Interviewer: The target is a DUF3077 domain-containing protein from Pseudomonas, possibly a single domain of it: MLKTTVKTFSHIPLSRLPLFAVQPDVPVTDALDRTYCLLDLAQEMAEQAALTENSQQLCHVIVYLIDMAKATVDACSEGILTSVEAGHE

The starting design is a 66-residue minibinder: PPKPYLLKLAFGQRLIQKGDKKKRKELYRVAIEILEQAREEAGEQGDEEVVREAEELIEIARRKAS

In silico complex, binder last:
Amino acid sequence: MLKTTVKTFSHIPLSRLPLFAVQPDVPVTDALDRTYCLLDLAQEMAEQAALTENSQQLCHVIVYLIDMAKATVDACSEGILTSVEAGHE
Amino acid sequence: PPKPYLLKLAFGQRLIQKGDKKKRKELYRVAIEILEQAREEAGEQGDEEVVREAEELIEIARRKAS
């Protein structure tokens, strides 16, 4: 079964410590399903932001959703590469 | 309706490209696994264009894995 590896993200600006992590051992298909939902929601909010004055808070939420989606895709790719390389020892 | 199979299609294509770069046949076989799920899910929703795209990528990946 293809699974994620841990991927930290959402780094606190001054300390550079990550606030969140994509958990390891999540099936890649489930992680990608969730990623699509995050991107779909971000798209919906971007469409609403284009119709809204003072949409700065919407843009902040969009950035969080995209950051989570990117980290999840990275966790999938890295989990797969780790699994492929471990098989070659 | 939501179309997560589009992301699976794109991810599978990315795995093929990574297989080319790393010269690892195992990446093509993993790509096929993901692309077959994209094809099945697209077929369930009647999205024949994505079914066709997934089938083309699967064929490319099978040739590269052989």

Where does it sit?

Designer: Its first two helices cover a mostly helical site, including target Leu32 to Tyr36, Val73 to His88, and Leu2 in a loop. All structures and binding outcomes here are computed predictions, not measurements.

Interviewer: How should the binder mutant with p.Lys3Trp, p.Pro4Leu and p.Arg14Gln compare with the start, our first working design?

Designer: Likely much impaired. Binder Pro4, in helix 1, normally rests on target Asp33 and Tyr36. Binder Lys3 only grazes that tyrosine, and Arg14 has no regular partner. The mutant cannot be placed reliably, and no single mutation can be blamed.

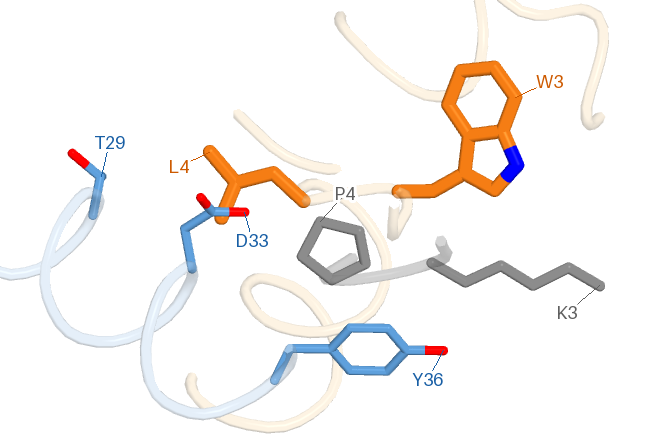
Binder p.Pro4Leu and p.Lys3Trp, old side chains gray and new ones orange, with target Thr29, Asp33 and Tyr36 in blue. In every panel, a dashed line is a polar contact in that particular model; some don't hold up in repeat predictions, and the text doesn't count them.

Interviewer: Does p.Pro4Phe alone make a stronger binder?

Designer: No, it is predicted to be far weaker, with no dependable binding mode. This design may be unable to fit a large ring where proline meets target Asp33 and Tyr36.

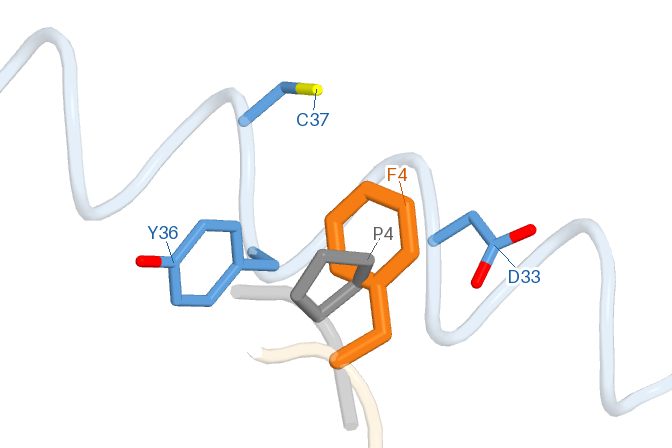
Binder p.Pro4Phe with target Asp33, Tyr36 and Cys37.

Interviewer: Is the p.Phe11Trp, p.Arg24Asn and p.Glu33Arg mutant a weaker or stronger partner?

Designer: Much weaker, the prediction suggests. Binder Phe11, in helix 1, lies among hydrophobic target Leu32, Val73, Cys76 and Ile80, where tryptophan may be too bulky. But the mutant's placement is uncertain, and it also replaces binder Arg24 at target His88 and binder Glu33 at target Leu2.

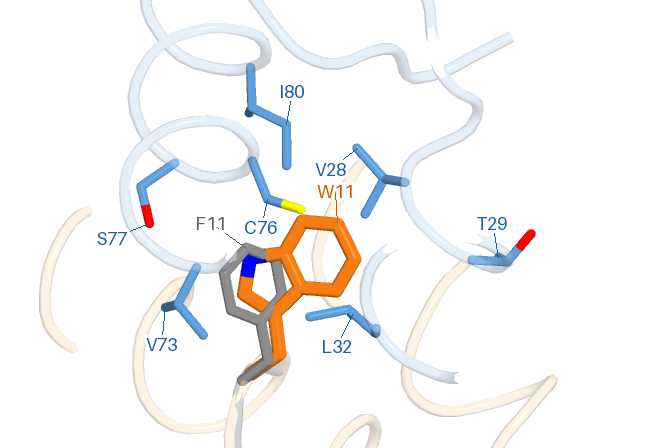
Binder p.Phe11Trp overlaid on the earlier pose, with target Val28, Thr29, Leu32, Val73, Cys76, Ser77 and Ile80.

Interviewer: Better, worse or a tie for p.Pro2Tyr, p.Val30Lys and p.Gln37Tyr?

Designer: Far worse, as modelled, with no clear docking. Binder Pro2, Val30 and Gln37 originally meet target Tyr36, Leu2 with Ile80, and Thr29, respectively. Charged lysine between those two hydrophobic side chains could be costly, though either tyrosine may contribute.

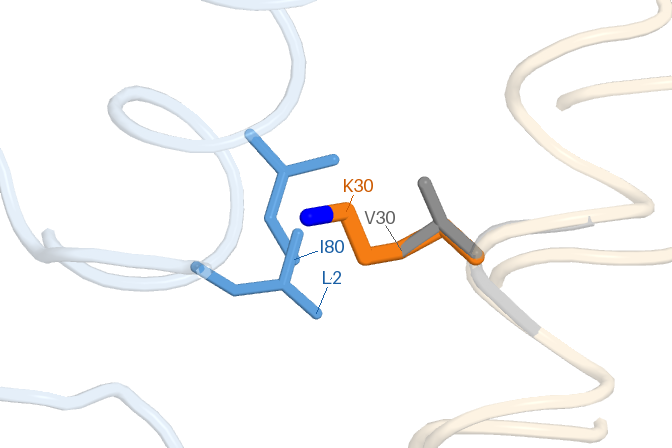
Binder p.Val30Lys overlaid on the earlier pose, with target Leu2 and Ile80.

Interviewer: Keep or toss p.Leu7Tyr?

Designer: Toss; predicted binding worsens sharply. Binder Leu7, in helix 1, nestles against target Leu32, Thr35 and Tyr36. The mutant finds no convincing fit, perhaps because tyrosine is too long and polar there.

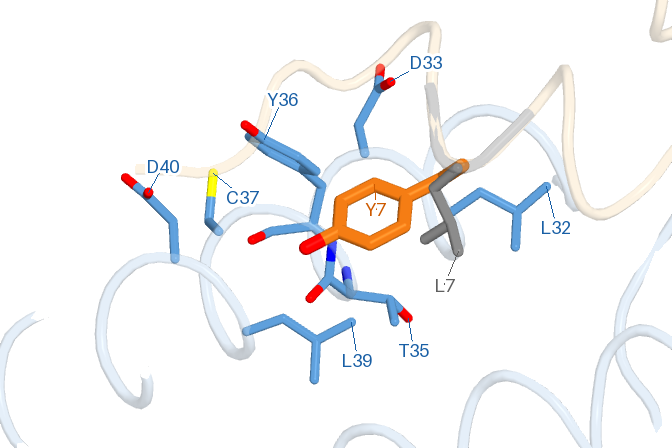
Binder p.Leu7Tyr overlaid on the earlier pose, with target Leu32, Asp33, Thr35, Tyr36, Cys37, Leu39 and Asp40.

Interviewer: What is expected of p.Val30Ala?

Designer: Likely much improved, so it becomes the working design. In helix 2, valine touches target Leu2 and Ile80, while alanine keeps only Leu2. Binder Arg24 now leans on target Val84, and binder Ile34 on target Val28. The smaller side chain may let the helix settle more snugly.

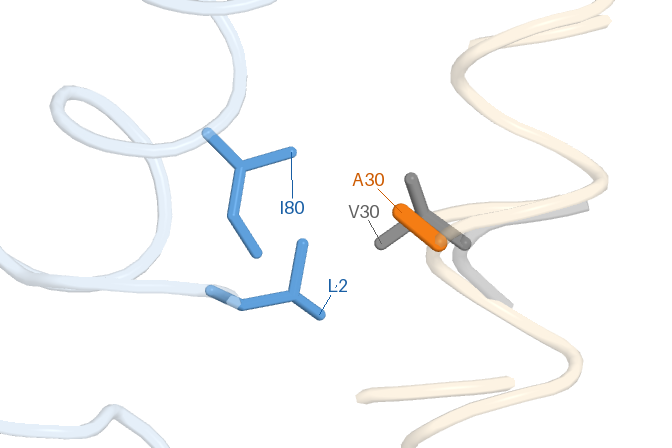
Binder p.Val30Ala with target Leu2 and Ile80.

Interviewer: Does adding p.Pro4Leu, p.Leu15Tyr and p.Lys22Ile strengthen binding?

Designer: No, it is computed to be far weaker. These helix 1 positions otherwise contact target Tyr36, Ile80 and Leu81, respectively. With all three changed and no trustworthy complex, the cause stays open.

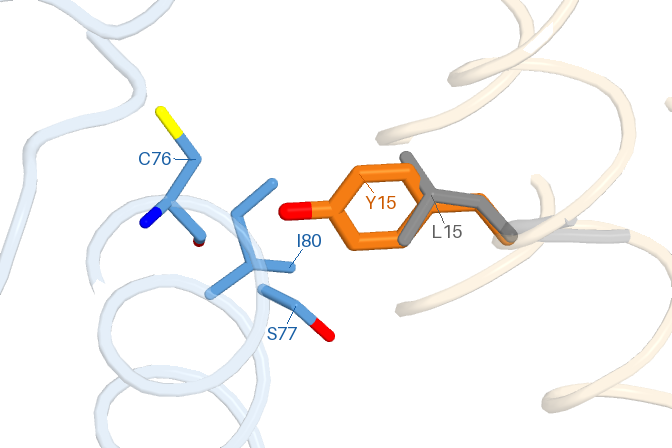
Binder p.Leu15Tyr overlaid on the earlier pose, with target Cys76, Ser77 and Ile80.

Interviewer: Weaker or stronger with p.Arg24Phe?

Designer: Apparently neither, by prediction, so the working design stays. This loop arginine touches target Val84 and hydrogen-bonds to its backbone. Phenylalanine instead spreads over target Leu81, Val84, Glu85 and His88, but binder Leu27 leaves target Leu81 and binder Ile34 leaves target Val28. Gains and losses may cancel.

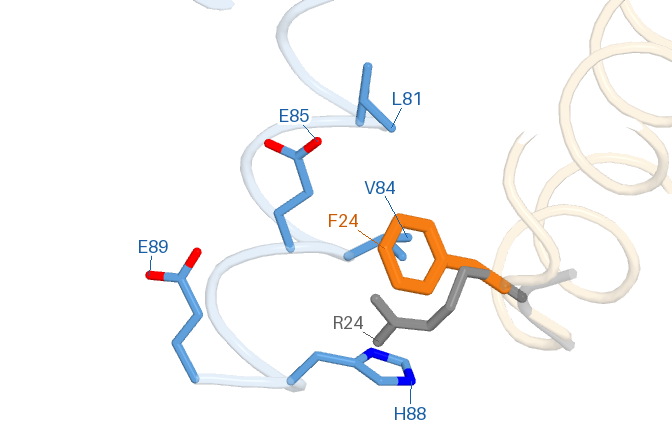
Binder p.Arg24Phe with target Leu81, Val84, Glu85, His88 and Glu89.

Interviewer: Tag p.Pro4Phe, p.Arg24Phe and p.Glu40Arg together: better, worse or tie?

Designer: Better, as predicted, and all three enter the working design. Binder Pro4 here touches only target Tyr36, whereas phenylalanine adds target Asp33 and Cys37. Binder Phe24 covers its previous patch, and position 40 has no lasting contact either way. Binder Glu26 gains a hydrogen bond to target His88, while binder Lys22 and Leu27 release target Leu81. Since p.Pro4Phe fares badly in the starting design, its effect seems to depend on the surrounding sequence.

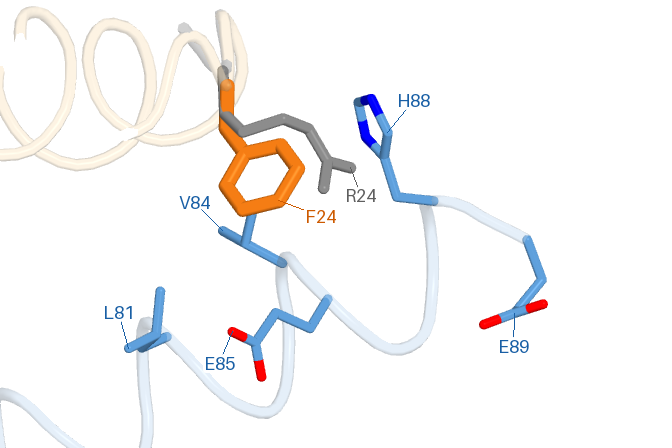
Binder p.Arg24Phe in the triple mutant, with target Leu81, Val84, Glu85, His88 and Glu89.

Interviewer: Keep or toss p.Lys3Arg with p.Glu26Ala?

Designer: Either; expected binding is about the same, and the working design stands. Binder position 3 still just brushes target Tyr36. Alanine, in helix 2, keeps contact with target Val84 but loses the hydrogen bond to His88, which therefore looks dispensable.

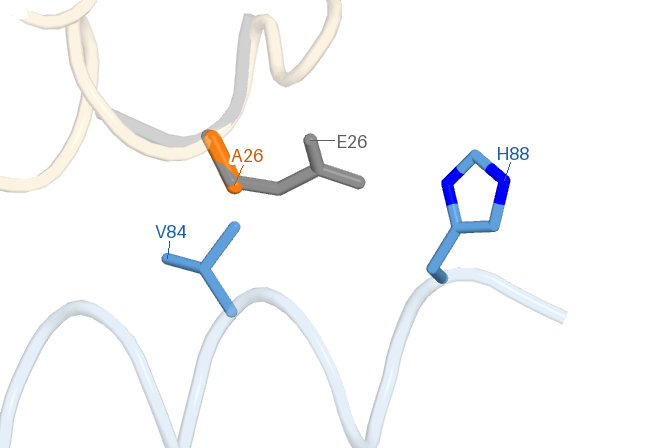
Binder p.Glu26Ala with target Val84 and His88.

Interviewer: What is the outlook for the reversal, p.Phe24Arg?

Designer: Likely comparable, so binder Phe24 remains. Arginine trades the ring's broad contact for the backbone hydrogen bond to target Val84, and binder Lys22 regains target Leu81. That suggests the triple mutant's gain comes from binder Phe4, Arg40 or both.

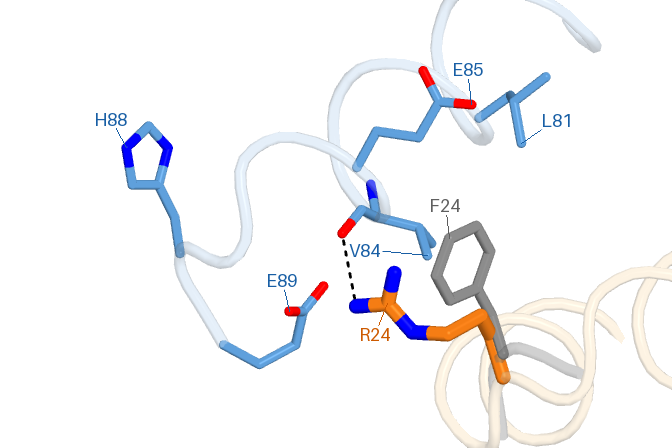
Binder p.Phe24Arg with target Leu81, Val84, Glu85, His88 and Glu89.

Interviewer: Is the p.Phe11Leu and p.Ile34Glu mutant stronger?

Designer: No, far weaker in the prediction, without a credible placement. Leucine may underfill the space of binder Phe11, which now also reaches target Ser77. Glutamate also puts a charge where binder Ile34 meets hydrophobic target Leu2. Either could be responsible.

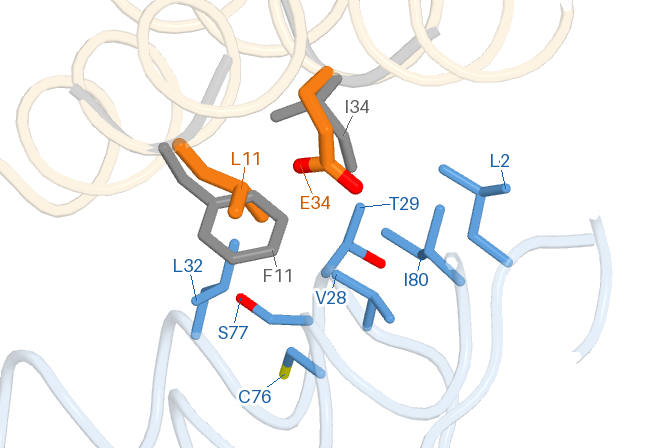
Binder p.Phe11Leu and p.Ile34Glu overlaid on the earlier pose, with target Leu2, Val28, Thr29, Leu32, Cys76, Ser77 and Ile80.

Interviewer: Do p.Lys8Leu, p.Phe11Leu and p.Glu26Tyr make a weaker or stronger partner?

Designer: Much weaker, it appears from the modelling, and its position is unresolved. Binder Lys8, in helix 1, lies along target Thr29 and Leu32 and forms a salt bridge with target Asp33, which leucine cannot do. The binder also loses its Phe11 ring and the glutamate facing target His88, so the effects are inseparable.

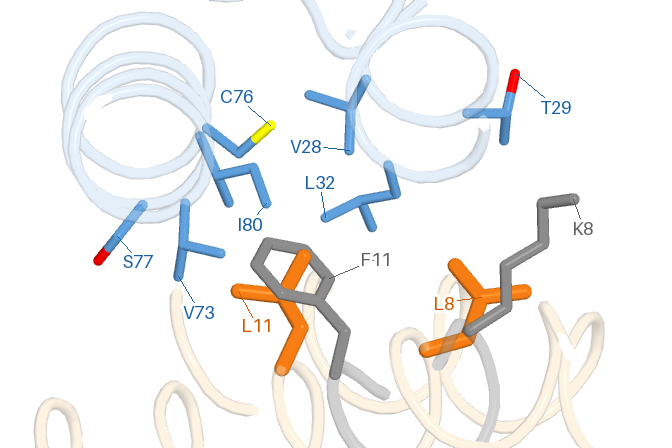
Binder p.Phe11Leu and p.Lys8Leu with target Val28, Thr29, Leu32, Val73, Cys76, Ser77 and Ile80.

Interviewer: Better, worse or a tie for p.Arg14Asn with p.Gln37Val?

Designer: Better, as computed, and both join the working design. In helix 2, binder Gln37 only skims target Thr29, while valine sits against it, plausibly suiting threonine's methyl group. Binder Lys22 also recovers target Leu81. Binder position 14 has no consistent contact before or after, but could contribute indirectly.

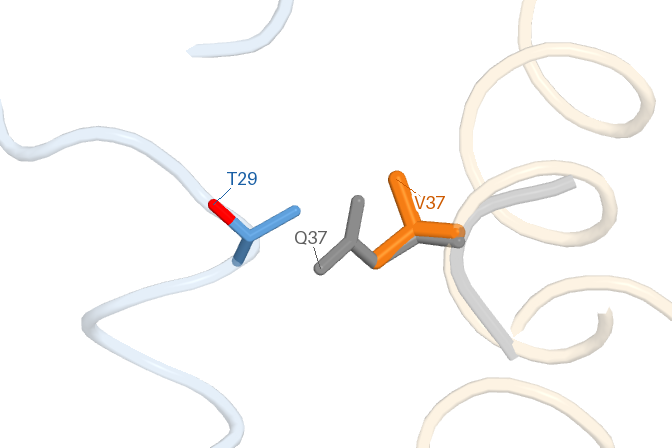
Binder p.Gln37Val with target Thr29.

Interviewer: How should p.Glu26Ala with p.Ala30Gly fare?

Designer: Likely impaired, so neither is kept. Glycine scarcely reaches target Leu2 and may loosen helix 2. Target His88 loses its contacts with binder Glu26 and Phe24. Because p.Glu26Ala is tolerated alongside p.Lys3Arg, glycine is the likelier cause.

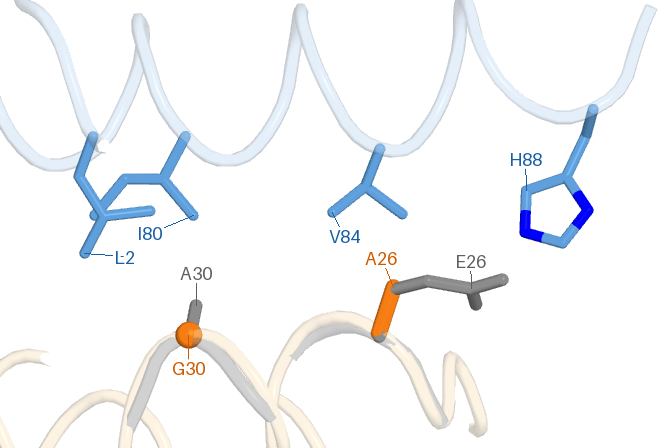
Binder p.Glu26Ala and p.Ala30Gly with target Leu2, Ile80, Val84 and His88.

Interviewer: Is binding stronger with p.Leu7Lys, p.Phe11Tyr and p.Glu33Ser?

Designer: No, it is predicted to be far weaker, with no reliable arrangement. Binder positions 7 and 11 bring a charge and a hydroxyl to largely nonpolar contacts around target Leu32, which probably suits neither. Serine may also fall short of target Leu2.

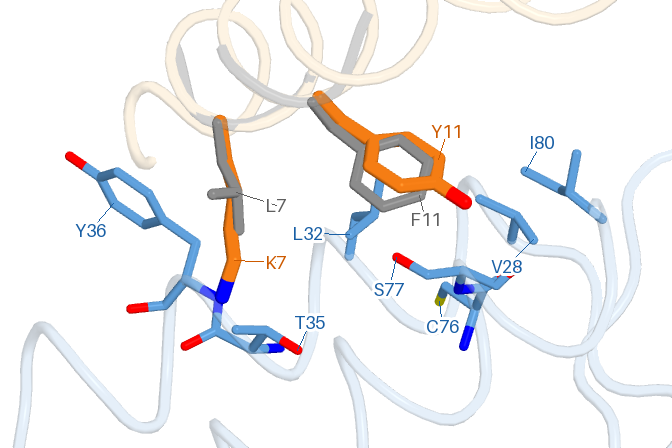
Binder p.Phe11Tyr and p.Leu7Lys overlaid on the earlier pose, with target Val28, Leu32, Thr35, Tyr36, Cys76, Ser77 and Ile80.

Interviewer: Which design ranks highest overall?

Designer: The one carrying p.Pro4Phe, p.Arg14Asn, p.Arg24Phe, p.Val30Ala, p.Gln37Val and p.Glu40Arg. It has a confidently modelled interface and is predicted to bind far better than the start: PPKFYLLKLAFGQNLIQKGDKKKFKELYRAAIEILEVARREAGEQGDEEVVREAEELIEIARRKAS

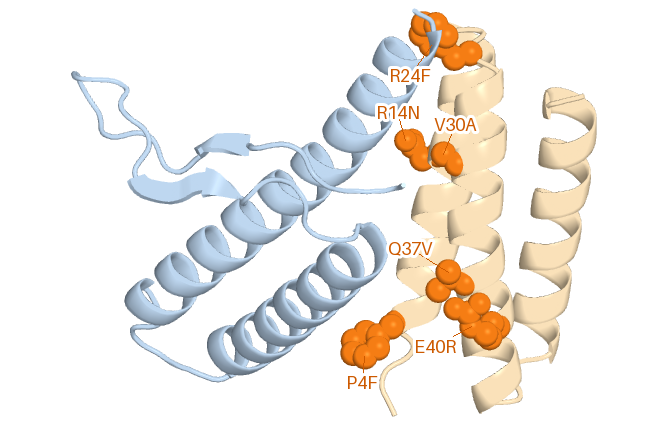
The final complex, target pale blue and binder pale orange, with side chains that differ from the start as orange spheres.

Interviewer: So what does this target want from a binder?

Designer: On helix 1, the predictions favor Leu7 and Phe11 against the hydrophobic surface around target Leu32, with binder Leu15 on target Ile80 and binder Lys8 paired with target Asp33. Of these, only Leu7 is changed on its own. Binder Phe4 can cover target Tyr36, but is accommodated only in designs that also have Ala30 and Arg40.

On helix 2, they favor small Ala30 beside target Leu2, the clearest single gain, along with nonpolar binder Ile34 and Val37 facing target Val28 and Thr29. Near target Val84 there is more freedom: binder position 24 takes arginine or phenylalanine, and 26 seems to tolerate alanine.

They disfavor tyrosine at binder position 7 and valine at 30. Judging from combined mutations, they also argue against replacing binder Phe11 or Lys8, putting glycine at 30, or introducing charge at 7, 30 or 34.